Researcher: The target is the archaeal ParE toxin of the parDE type II toxin-antitoxin system: MTNYKVLVSQTAAKELRVLEKSLQDRIKERLRGLSKDPINSTGRLDVKKLSGTGRNYSRLMVGDYRVIFFVDGMKIKVVRIAKRSDVYSWLD

The starting antibody Fv, numbered sequentially along each chain, is: VH: QVQLVQSGAEVKKPGASVKVSCKASGYTFLPYDMHWVRQAPGQGLEWMGTIDPKSGNANYAQKFQGRVSMTRDTSTSTVYMELSSLRYEDTAVYYCARLDIYGGWFSRIGLDEPEDYWGQGTLVTVSS VL: QSVLTQPASVSGSPGQSITISCTGTSSDVGDLDSVSWYQQHPGKAPKLMIYEVSKRPSGVSSRFSGSKSGNTASLTISGLQAEDEADYYCFSLASDNIFVFGGGTKLTVL

This is the structural model for those sequences.
Amino acid sequence: MTNYKVLVSQTAAKELRVLEKSLQDRIKERLRGLSKDPINSTGRLDVKKLSGTGRNYSRLMVGDYRVIFFVDGMKIKVVRIAKRSDVYSWLD
Amino acid sequence: QVQLVQSGAEVKKPGASVKVSCKASGYTFLPYDMHWVRQAPGQGLEWMGTIDPKSGNANYAQKFQGRVSMTRDTSTSTVYMELSSLRYEDTAVYYCARLDIYGGWFSRIGLDEPEDYWGQGTLVTVSS
Amino acid sequence: QSVLTQPASVSGSPGQSITISCTGTSSDVGDLDSVSWYQQHPGKAPKLMIYEVSKRPSGVSSRFSGSKSGNTASLTISGLQAEDEADYYCFSLASDNIFVFGGGTKLTVL
């Protein structure tokens, strides 16, 4: 068990499910890393905060994909898993 | 090793209140919601509510709204369920459970297999 | 007022297969994508048998399987054995952080 629980939105679950299996496994591996180090203190994950939203969203990069999440208590809540080009429209 | 250890059996009169404790050990307490479930003798399982140990926010089944309060003490990794205005129908075994299921917009992702953990149960008897 | 309806009882003989249904009222229970099934023997806490509709935890026999169609989830037990005699409950998200158990089904192995 990790220190943070990772949860996924219905939208993100569907987005993950349609990806190639190897990419799904890579994203899950990165999320396991994030659950152990949610602020990315080691710098081993490609994480950046996103400004200009009503919620403190961050993105985790995995290849061409962005995993958009926020931290709520000791839960990491993944809202989207989408290509870089598609990320902007759902933030509203 | 995950354990949920509940307080002992209680006998109460109608109109009284009961507060059942559930001490968690063997895992990191704050990330996991805690559920309360009861079962009257010879009856089915009845979900009562859930509490987020980090925030202390709770959600209750409508049937218990106004009579139930769920709280926690993060320093002792303990959750509590208090049921007031007891009736004979509240006689039941009360369980705390760490169920790996979450509400609202979010669900678990398959990083690990889910494991459910249940307390041993606390019999609350309401009698005159 | 979300309700999950199960038959009160089902029975079968050793070696048979049986199915226990769990039907939600339409708009009140959602789509049952998170439904779990619990087995309970007398005097014991429930045990998780199926989660997320059809997945089995480690240590649960492959004789147990789950499925759904529309507003109905199903637990199927194949090759019935005496120890399968127990109460079975479906459990699901009903709405915004509110959960509900089905009424329970007593399985008798004849």

Modeller: All structures and outcomes here are computed, not measured, and real binding may differ.

Researcher: The first mutant combines VH P31M and Y102K. What do the original residues touch, and how does it fare?

Modeller: P31, in CDR-H1, rests against the target's M74, and Y102, in CDR-H3, against its K5, L7 and K75. The mutant underperforms in silico and cannot be placed reliably on the target. Trading an aromatic ring for a positive charge beside target lysines is a plausible cause, though losing the rigid proline may also matter.

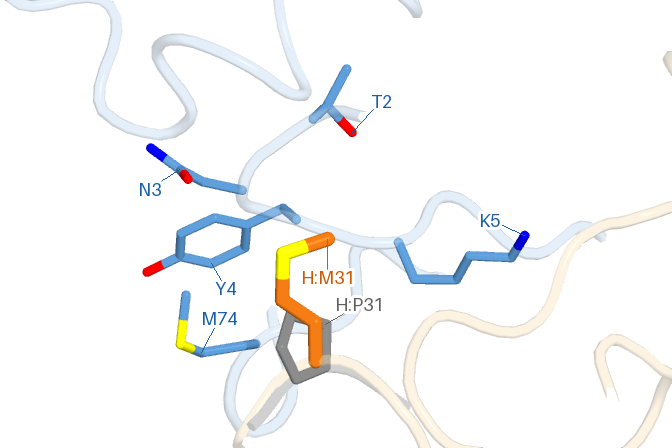
VH P31M overlaid on the template's pose near target T2, Y4, K5 and M74, with the old side chain gray, the new one orange and target residues blue. Here and below, any dashes link polar atoms that lie close in one sampled model; only those that persist from model to model count as bonds in the text.

Researcher: What about VH D33E with R98K?

Modeller: D33 forms a salt bridge with the target's K75, while R98 has no stable contact. The modelled interaction gets weaker, and the pose becomes uncertain. Both charges are preserved, so the bridge may need aspartate's shorter reach, or arginine may help support CDR-H3.

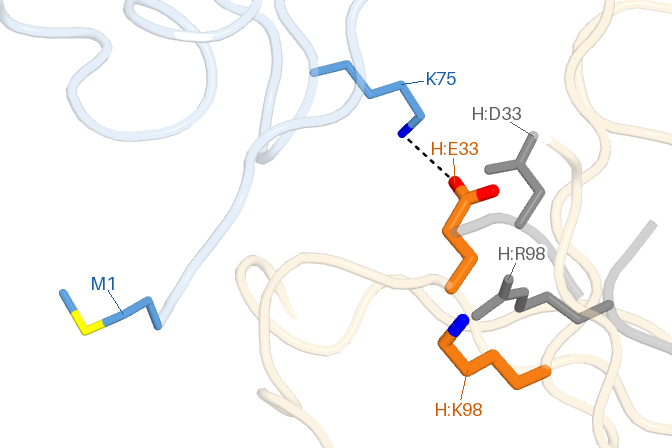
VH D33E and R98K with target M1 and K75.

Researcher: VH L30 grazes the target's M74, and W105 its V8, S9 and Q10. What do L30I and W105F do?

Modeller: The modelled interface deteriorates, leaving no dependable pose. Such light contacts do not explain the loss.

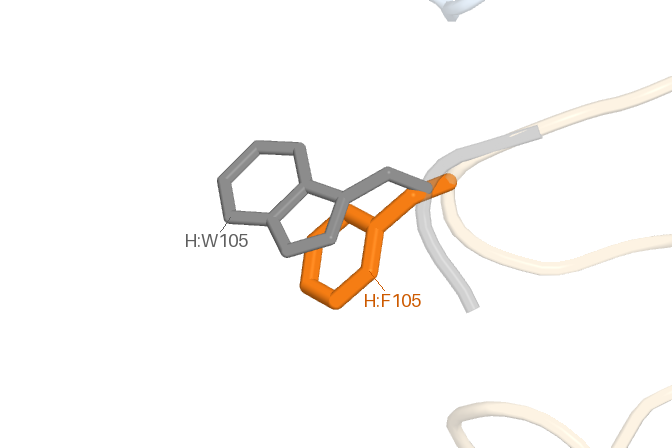
VH W105F, with no target residue close enough to draw.

Researcher: And VH L111W with D112K?

Modeller: L111 nestles among the target's V6, K28, L31 and R32, with a backbone hydrogen bond to R32. D112 has no lasting contact. This mutant underperforms in silico, with its position unresolved. Tryptophan may crowd the leucine's site, and the charge reversal may be unwelcome near a basic surface.

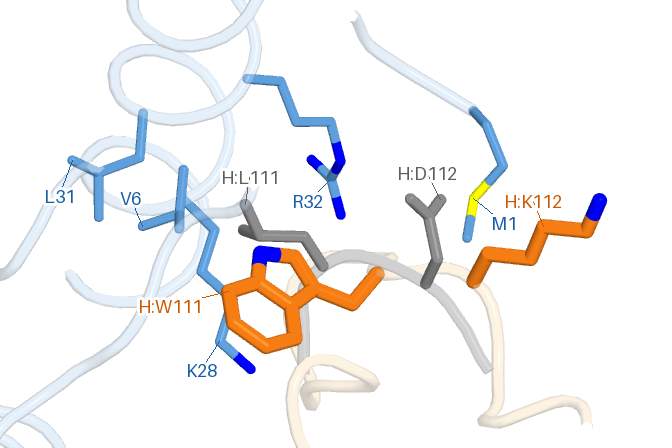
VH L111W and D112K overlaid on the template's pose near target V6, K28, L31 and R32.

Researcher: Suppose VH L111W is paired with D52Y instead.

Modeller: D52, in CDR-H2, is another salt-bridge partner of the target's K75. The modelled interaction weakens, and no trustworthy arrangement emerges. Tyrosine cannot supply that negative charge, but the bulky tryptophan could equally be responsible.

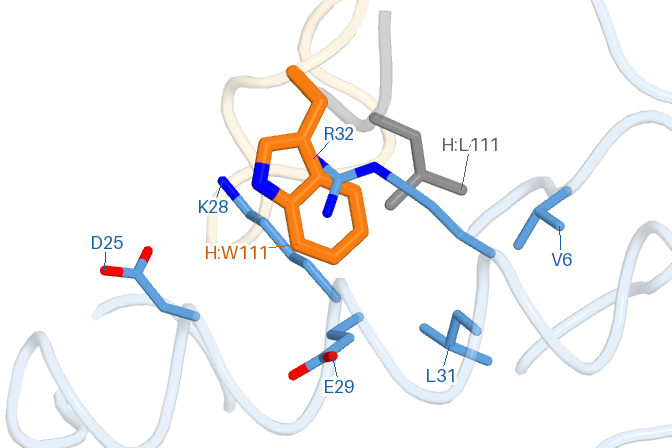
VH L111W overlaid on the template's pose near target V6, K28, L31 and R32.

Researcher: How do VH Y102R and L111Y compare with the template?

Modeller: They replace the ring beside the target's K5, L7 and K75 and the leucine against its V6, K28, L31 and R32. The modelled interface deteriorates, and the placement is unreliable. Arginine may be repelled by the lysines, and tyrosine may be too large at 111. The starting design remains the template.

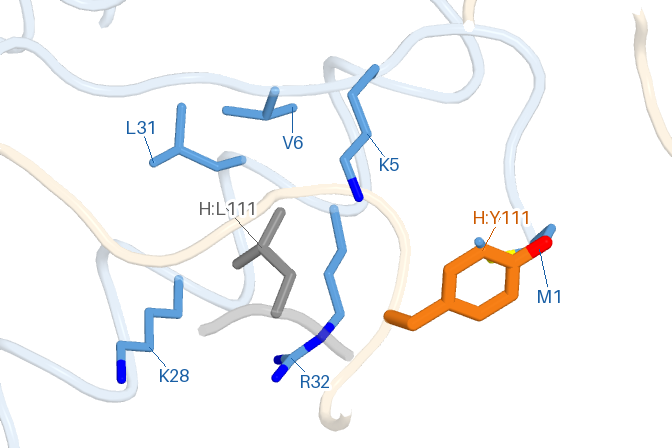
VH L111Y overlaid on the template's pose near target V6, K28, L31 and R32.

Researcher: What happens with VH Y32L and D100E?

Modeller: Both sit at the target's K5, Y32 leaning against it and D100 forming a salt bridge. The mutant outperforms the template in silico and takes its place. Yet neither new residue holds a steady contact, VH Y102 loses the target's K75, and VH F106 loses its V79. The contacts leave this gain unexplained.

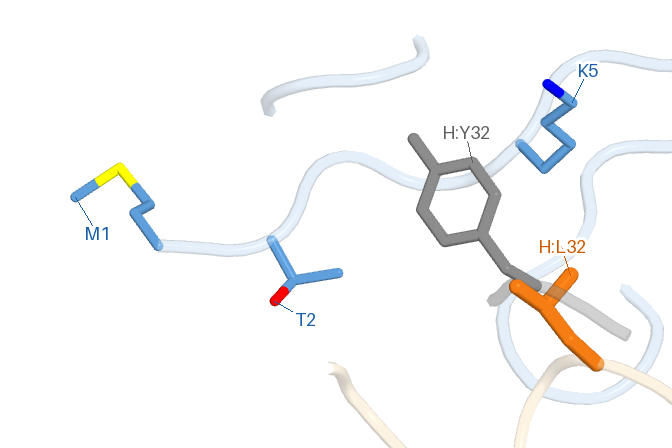
VH Y32L with target M1, T2 and K5.

Researcher: On that template, what about VH Y102I with W105F?

Modeller: Y102 now lies against the target's L7, and W105 brushes its V8 and S9. The modelled interaction gets much weaker, with no reliable pose. Mutants with lysine, arginine or isoleucine at 102 have all lost ground, suggesting that the ring matters beyond charge alone, although each carried a second replacement.

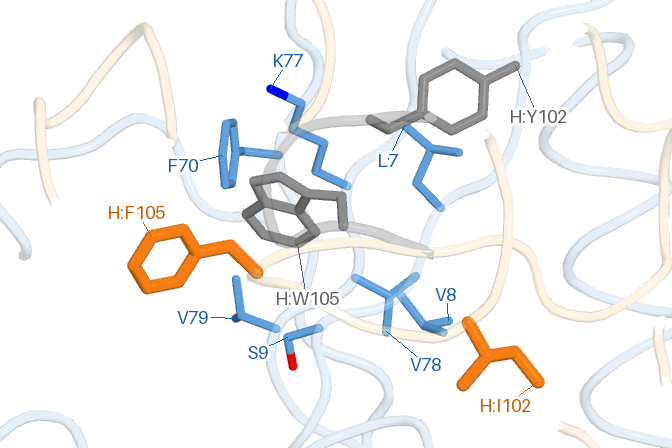
VH W105F and Y102I with target L7, V8, S9, F70, K77 and V79.

Researcher: Next comes VH E113G with VL D31E.

Modeller: VH E113 has no persistent contact, while VL D31, in CDR-L1, hydrogen-bonds to the target's Q10. The modelled interface deteriorates sharply, and the antibody's position is unclear. A longer acid may misalign that bond, or glycine may loosen CDR-H3.

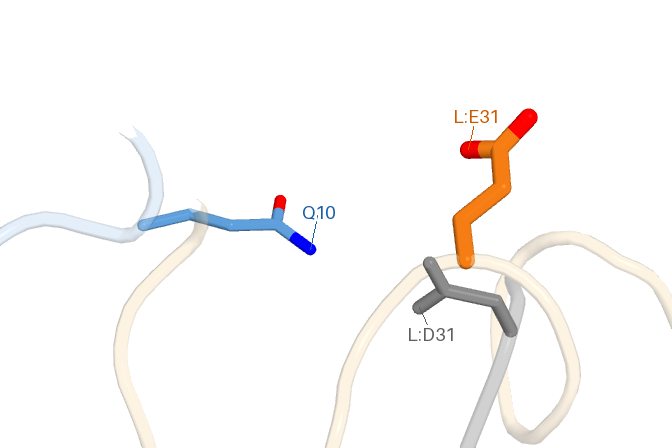
VL D31E overlaid on the template's pose near target Q10.

Researcher: What if VL D31F is combined with VH S107T?

Modeller: That alters the same partner of the target's Q10, plus a serine that skims its V6 and L7. The mutant underperforms badly in silico, without a credible pose. Phenylalanine's side chain cannot hydrogen-bond as aspartate's does, and threonine's branch may disturb the loop beside the target strand.

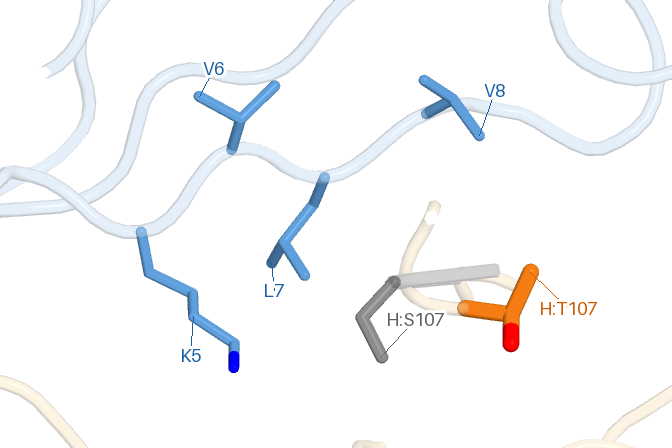
VH S107T overlaid on the template's pose near target K5, V6, L7 and V8.

Researcher: And VH S107T with K54R?

Modeller: K54, in CDR-H2, rests against the target's G73, and S107 lightly meets its V6 and L7. The modelled interaction is far weaker, and the docking is uncertain. Threonine is common to both of these mutants, which casts suspicion on it, but arginine's bulk could also contribute.

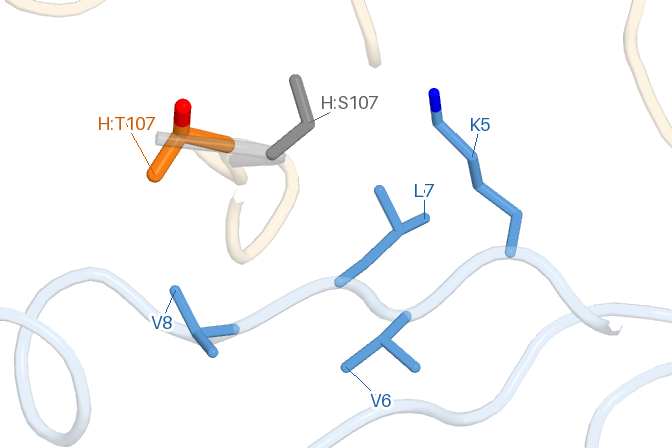
VH S107T overlaid on the template's pose near target K5, V6, L7 and V8.

Researcher: VH E100 has no steady contact, and E115 only grazes the target's K5. What do E100P and E115S give?

Modeller: A large deterioration of the modelled interface, with no well-defined pose. Direct contacts account for little here. Removing negative charge near the target's K5 may hurt, and proline may distort the base of CDR-H3.

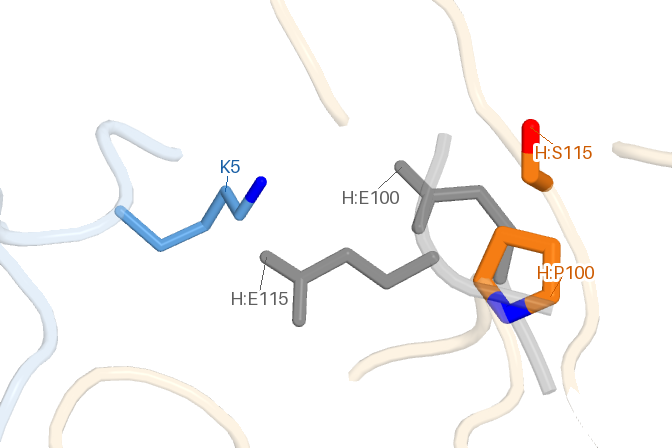
VH E115S and E100P with target K5.

Researcher: How about VH L111T with D112W?

Modeller: L111 still sits among the target's V6, K28, L31 and R32, and D112 just reaches its K5. In silico the mutant underperforms by a wide margin and cannot be positioned with confidence. Small, polar threonine may underfill a site that the larger aromatics may overfill. Losing the neighbouring acid is another possible cause.

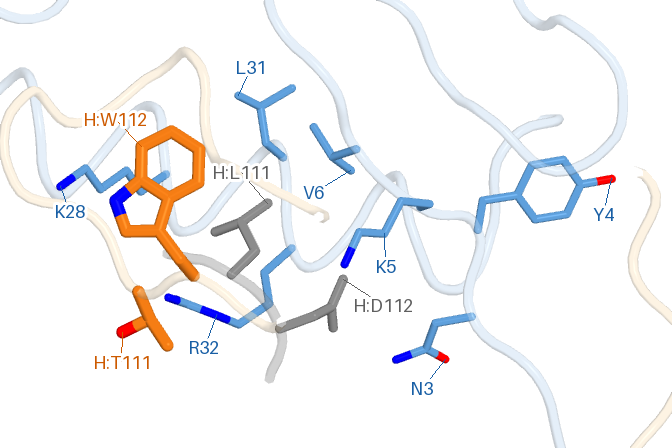
VH L111T and D112W overlaid on the template's pose near target K5, V6, K28, L31 and R32.

Researcher: What follows from VH K54G with VL L32F?

Modeller: VH K54 touches the target's G73, whereas VL L32 has no regular partner. The modelled interaction gets stronger, making this the template. Glycine gives up the G73 contact, but VL F32 settles against the target's Q10, to which VL D31 gains a backbone hydrogen bond. VH T28 also picks up the target's T2, and VH F106 its F70. The ring may offer Q10 a broader surface, and removing a lysine may ease repulsion near the target's K75, but their shares cannot be separated.

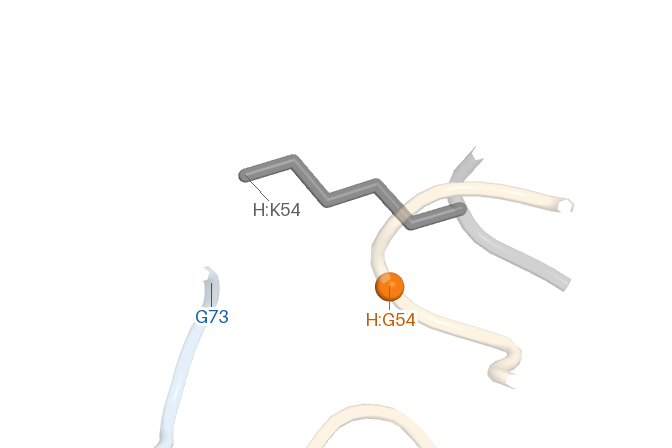
VH K54G with target G73.

Researcher: From there, what do VH L32Y and F106R do?

Modeller: In this template VH L32 contacts the target's K5, and F106 covers its L7, V8, S9, F70 and K77. The mutant underperforms in silico. Y32 keeps the K5 contact, while R106 makes a backbone hydrogen bond with the target's V8 but approaches its positively charged R17. VH W105 gains the target's L7 and V8, and Y102 regains its K75. However, VH S107 loses its backbone bond to the target's V8, I109 loses V6, and L111 loses L31. Repulsion and the loosened loop may outweigh the gains.

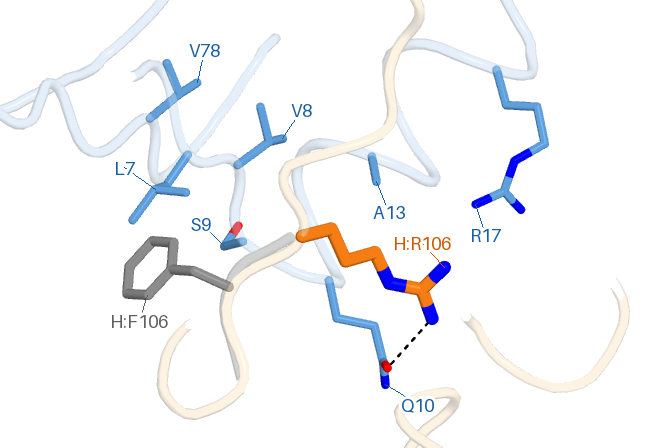
VH F106R with target L7, V8, S9, A13 and R17.

Researcher: And VH L32Y with P114T?

Modeller: L32 lies against the target's K5, and P114 has no stable contact. The modelled interface is essentially unchanged, so the template stays. Y32 also meets K5, T114 finds no steady partner, and VH T28 loses the target's T2. Either leucine or tyrosine seems able to cover the lysine's hydrocarbon stem.

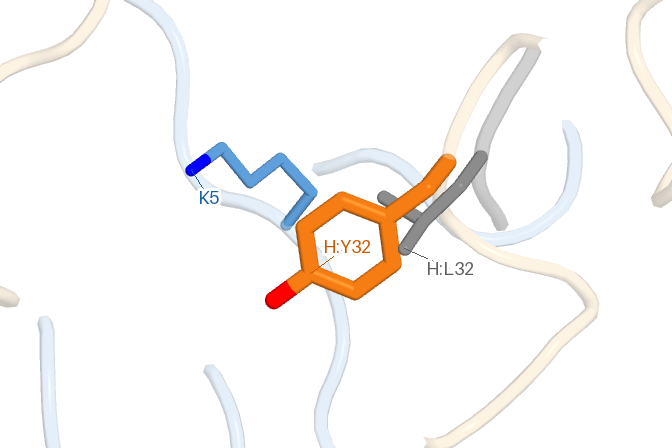
VH L32Y with target K5.

Researcher: What about VH F106R with P114T?

Modeller: Again, F106 covers the target's L7, V8, S9, F70 and K77, while P114 has no fixed partner. The mutant greatly outperforms the template in silico and replaces it. The pose shifts: R106 makes the backbone bond with the target's V8 and lies along V8 and A13, while T114 brushes its K5. VH P31 gains the target's Y4 and K5, and Y102 regains its K75. VH S107 loses its bond to V8, I109 leaves V6, and R108 is no longer close to the like-charged K5.

Neither replacement gave a gain alongside VH L32Y, so context seems decisive. Removing the proline may let the loop seat arginine without the close approach to the target's R17.

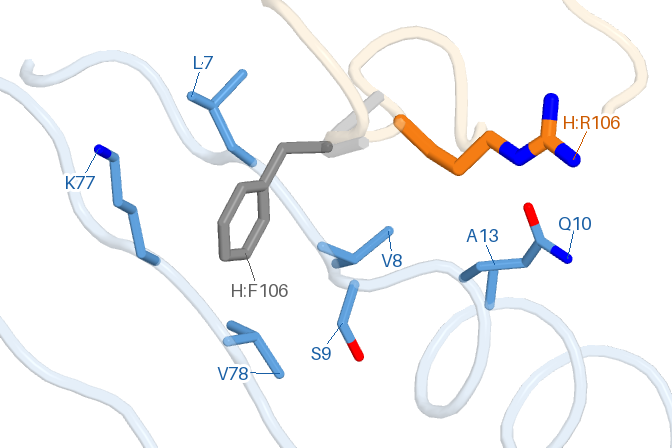
VH F106R with target L7, V8, S9, Q10 and A13.

Researcher: How does VH D33L with I109T fare?

Modeller: D33 bridges to the target's K75, and I109 touches its V8 while making a backbone hydrogen bond to its K28. The modelled interaction becomes much weaker, with no convincing pose. Leucine cannot form the salt bridge, and threonine offers less hydrophobic surface, so either could be responsible.

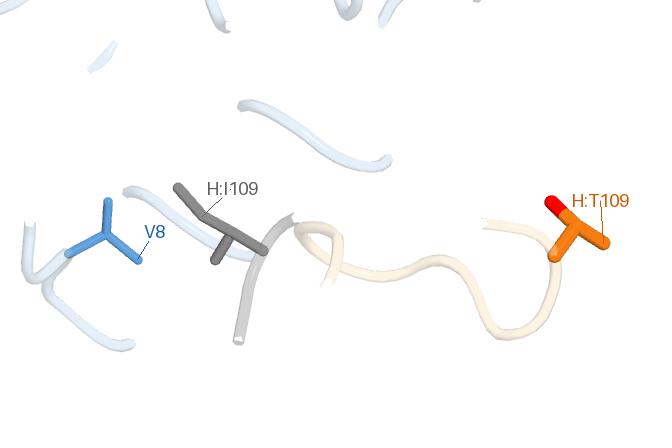
VH I109T overlaid on the template's pose near target V8.

Researcher: Which design is best overall?

Modeller: The one carrying VH Y32L, K54G, D100E, F106R and P114T with VL L32F. It far outperforms the starting design in silico, and its interface is predicted with confidence: VH: QVQLVQSGAEVKKPGASVKVSCKASGYTFLPLDMHWVRQAPGQGLEWMGTIDPGSGNANYAQKFQGRVSMTRDTSTSTVYMELSSLRYEDTAVYYCARLEIYGGWRSRIGLDETEDYWGQGTLVTVSS VL: QSVLTQPASVSGSPGQSITISCTGTSSDVGDFDSVSWYQQHPGKAPKLMIYEVSKRPSGVSSRFSGSKSGNTASLTISGLQAEDEADYYCFSLASDNIFVFGGGTKLTVL

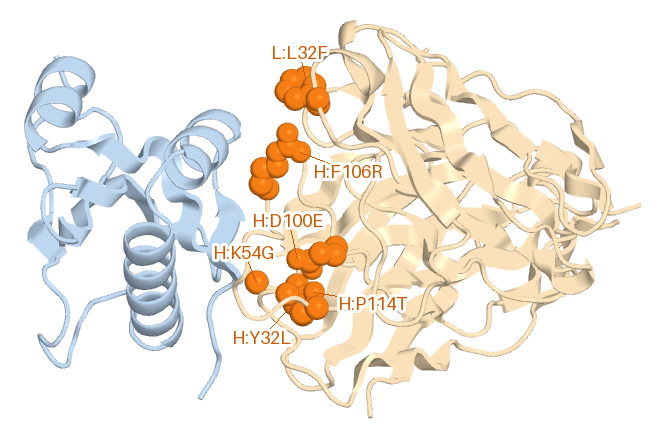
The whole final complex, with the target pale blue, the binder pale orange and side chains that differ from the start as orange spheres.

Researcher: What does this target want from a binder?

Modeller: The predictions favor acids facing its lysines: VH D33 and D52 at the target's K75, and VH E100, which in this design bridges to its K5. They also favor aromatic rings across its strands. VH Y102 covers the target's K5, L7 and K75, and VH W105 now occupies the patch of L7, V8, S9, F70, K77 and V79 that F106 held at the start.

VH R106 supplies a backbone bond to the target's V8, but was favored only together with T114 and L32. Medium-sized aliphatic side chains suit VH 109, at the target's V8, and VH 111, among its V6, K28, L31 and R32. At the edges, VH P31 and L32 cover the target's K5, and VL F32 covers its Q10.

The predictions argue against removing those acids, placing positive charge close to the target's lysines or R17, giving up the rings at VH 102 and 105, or resizing VH L111. Even conservative replacements such as VH S107T and VL D31E call for caution. Since every mutant carried a pair of replacements, these preferences for individual positions remain inferences.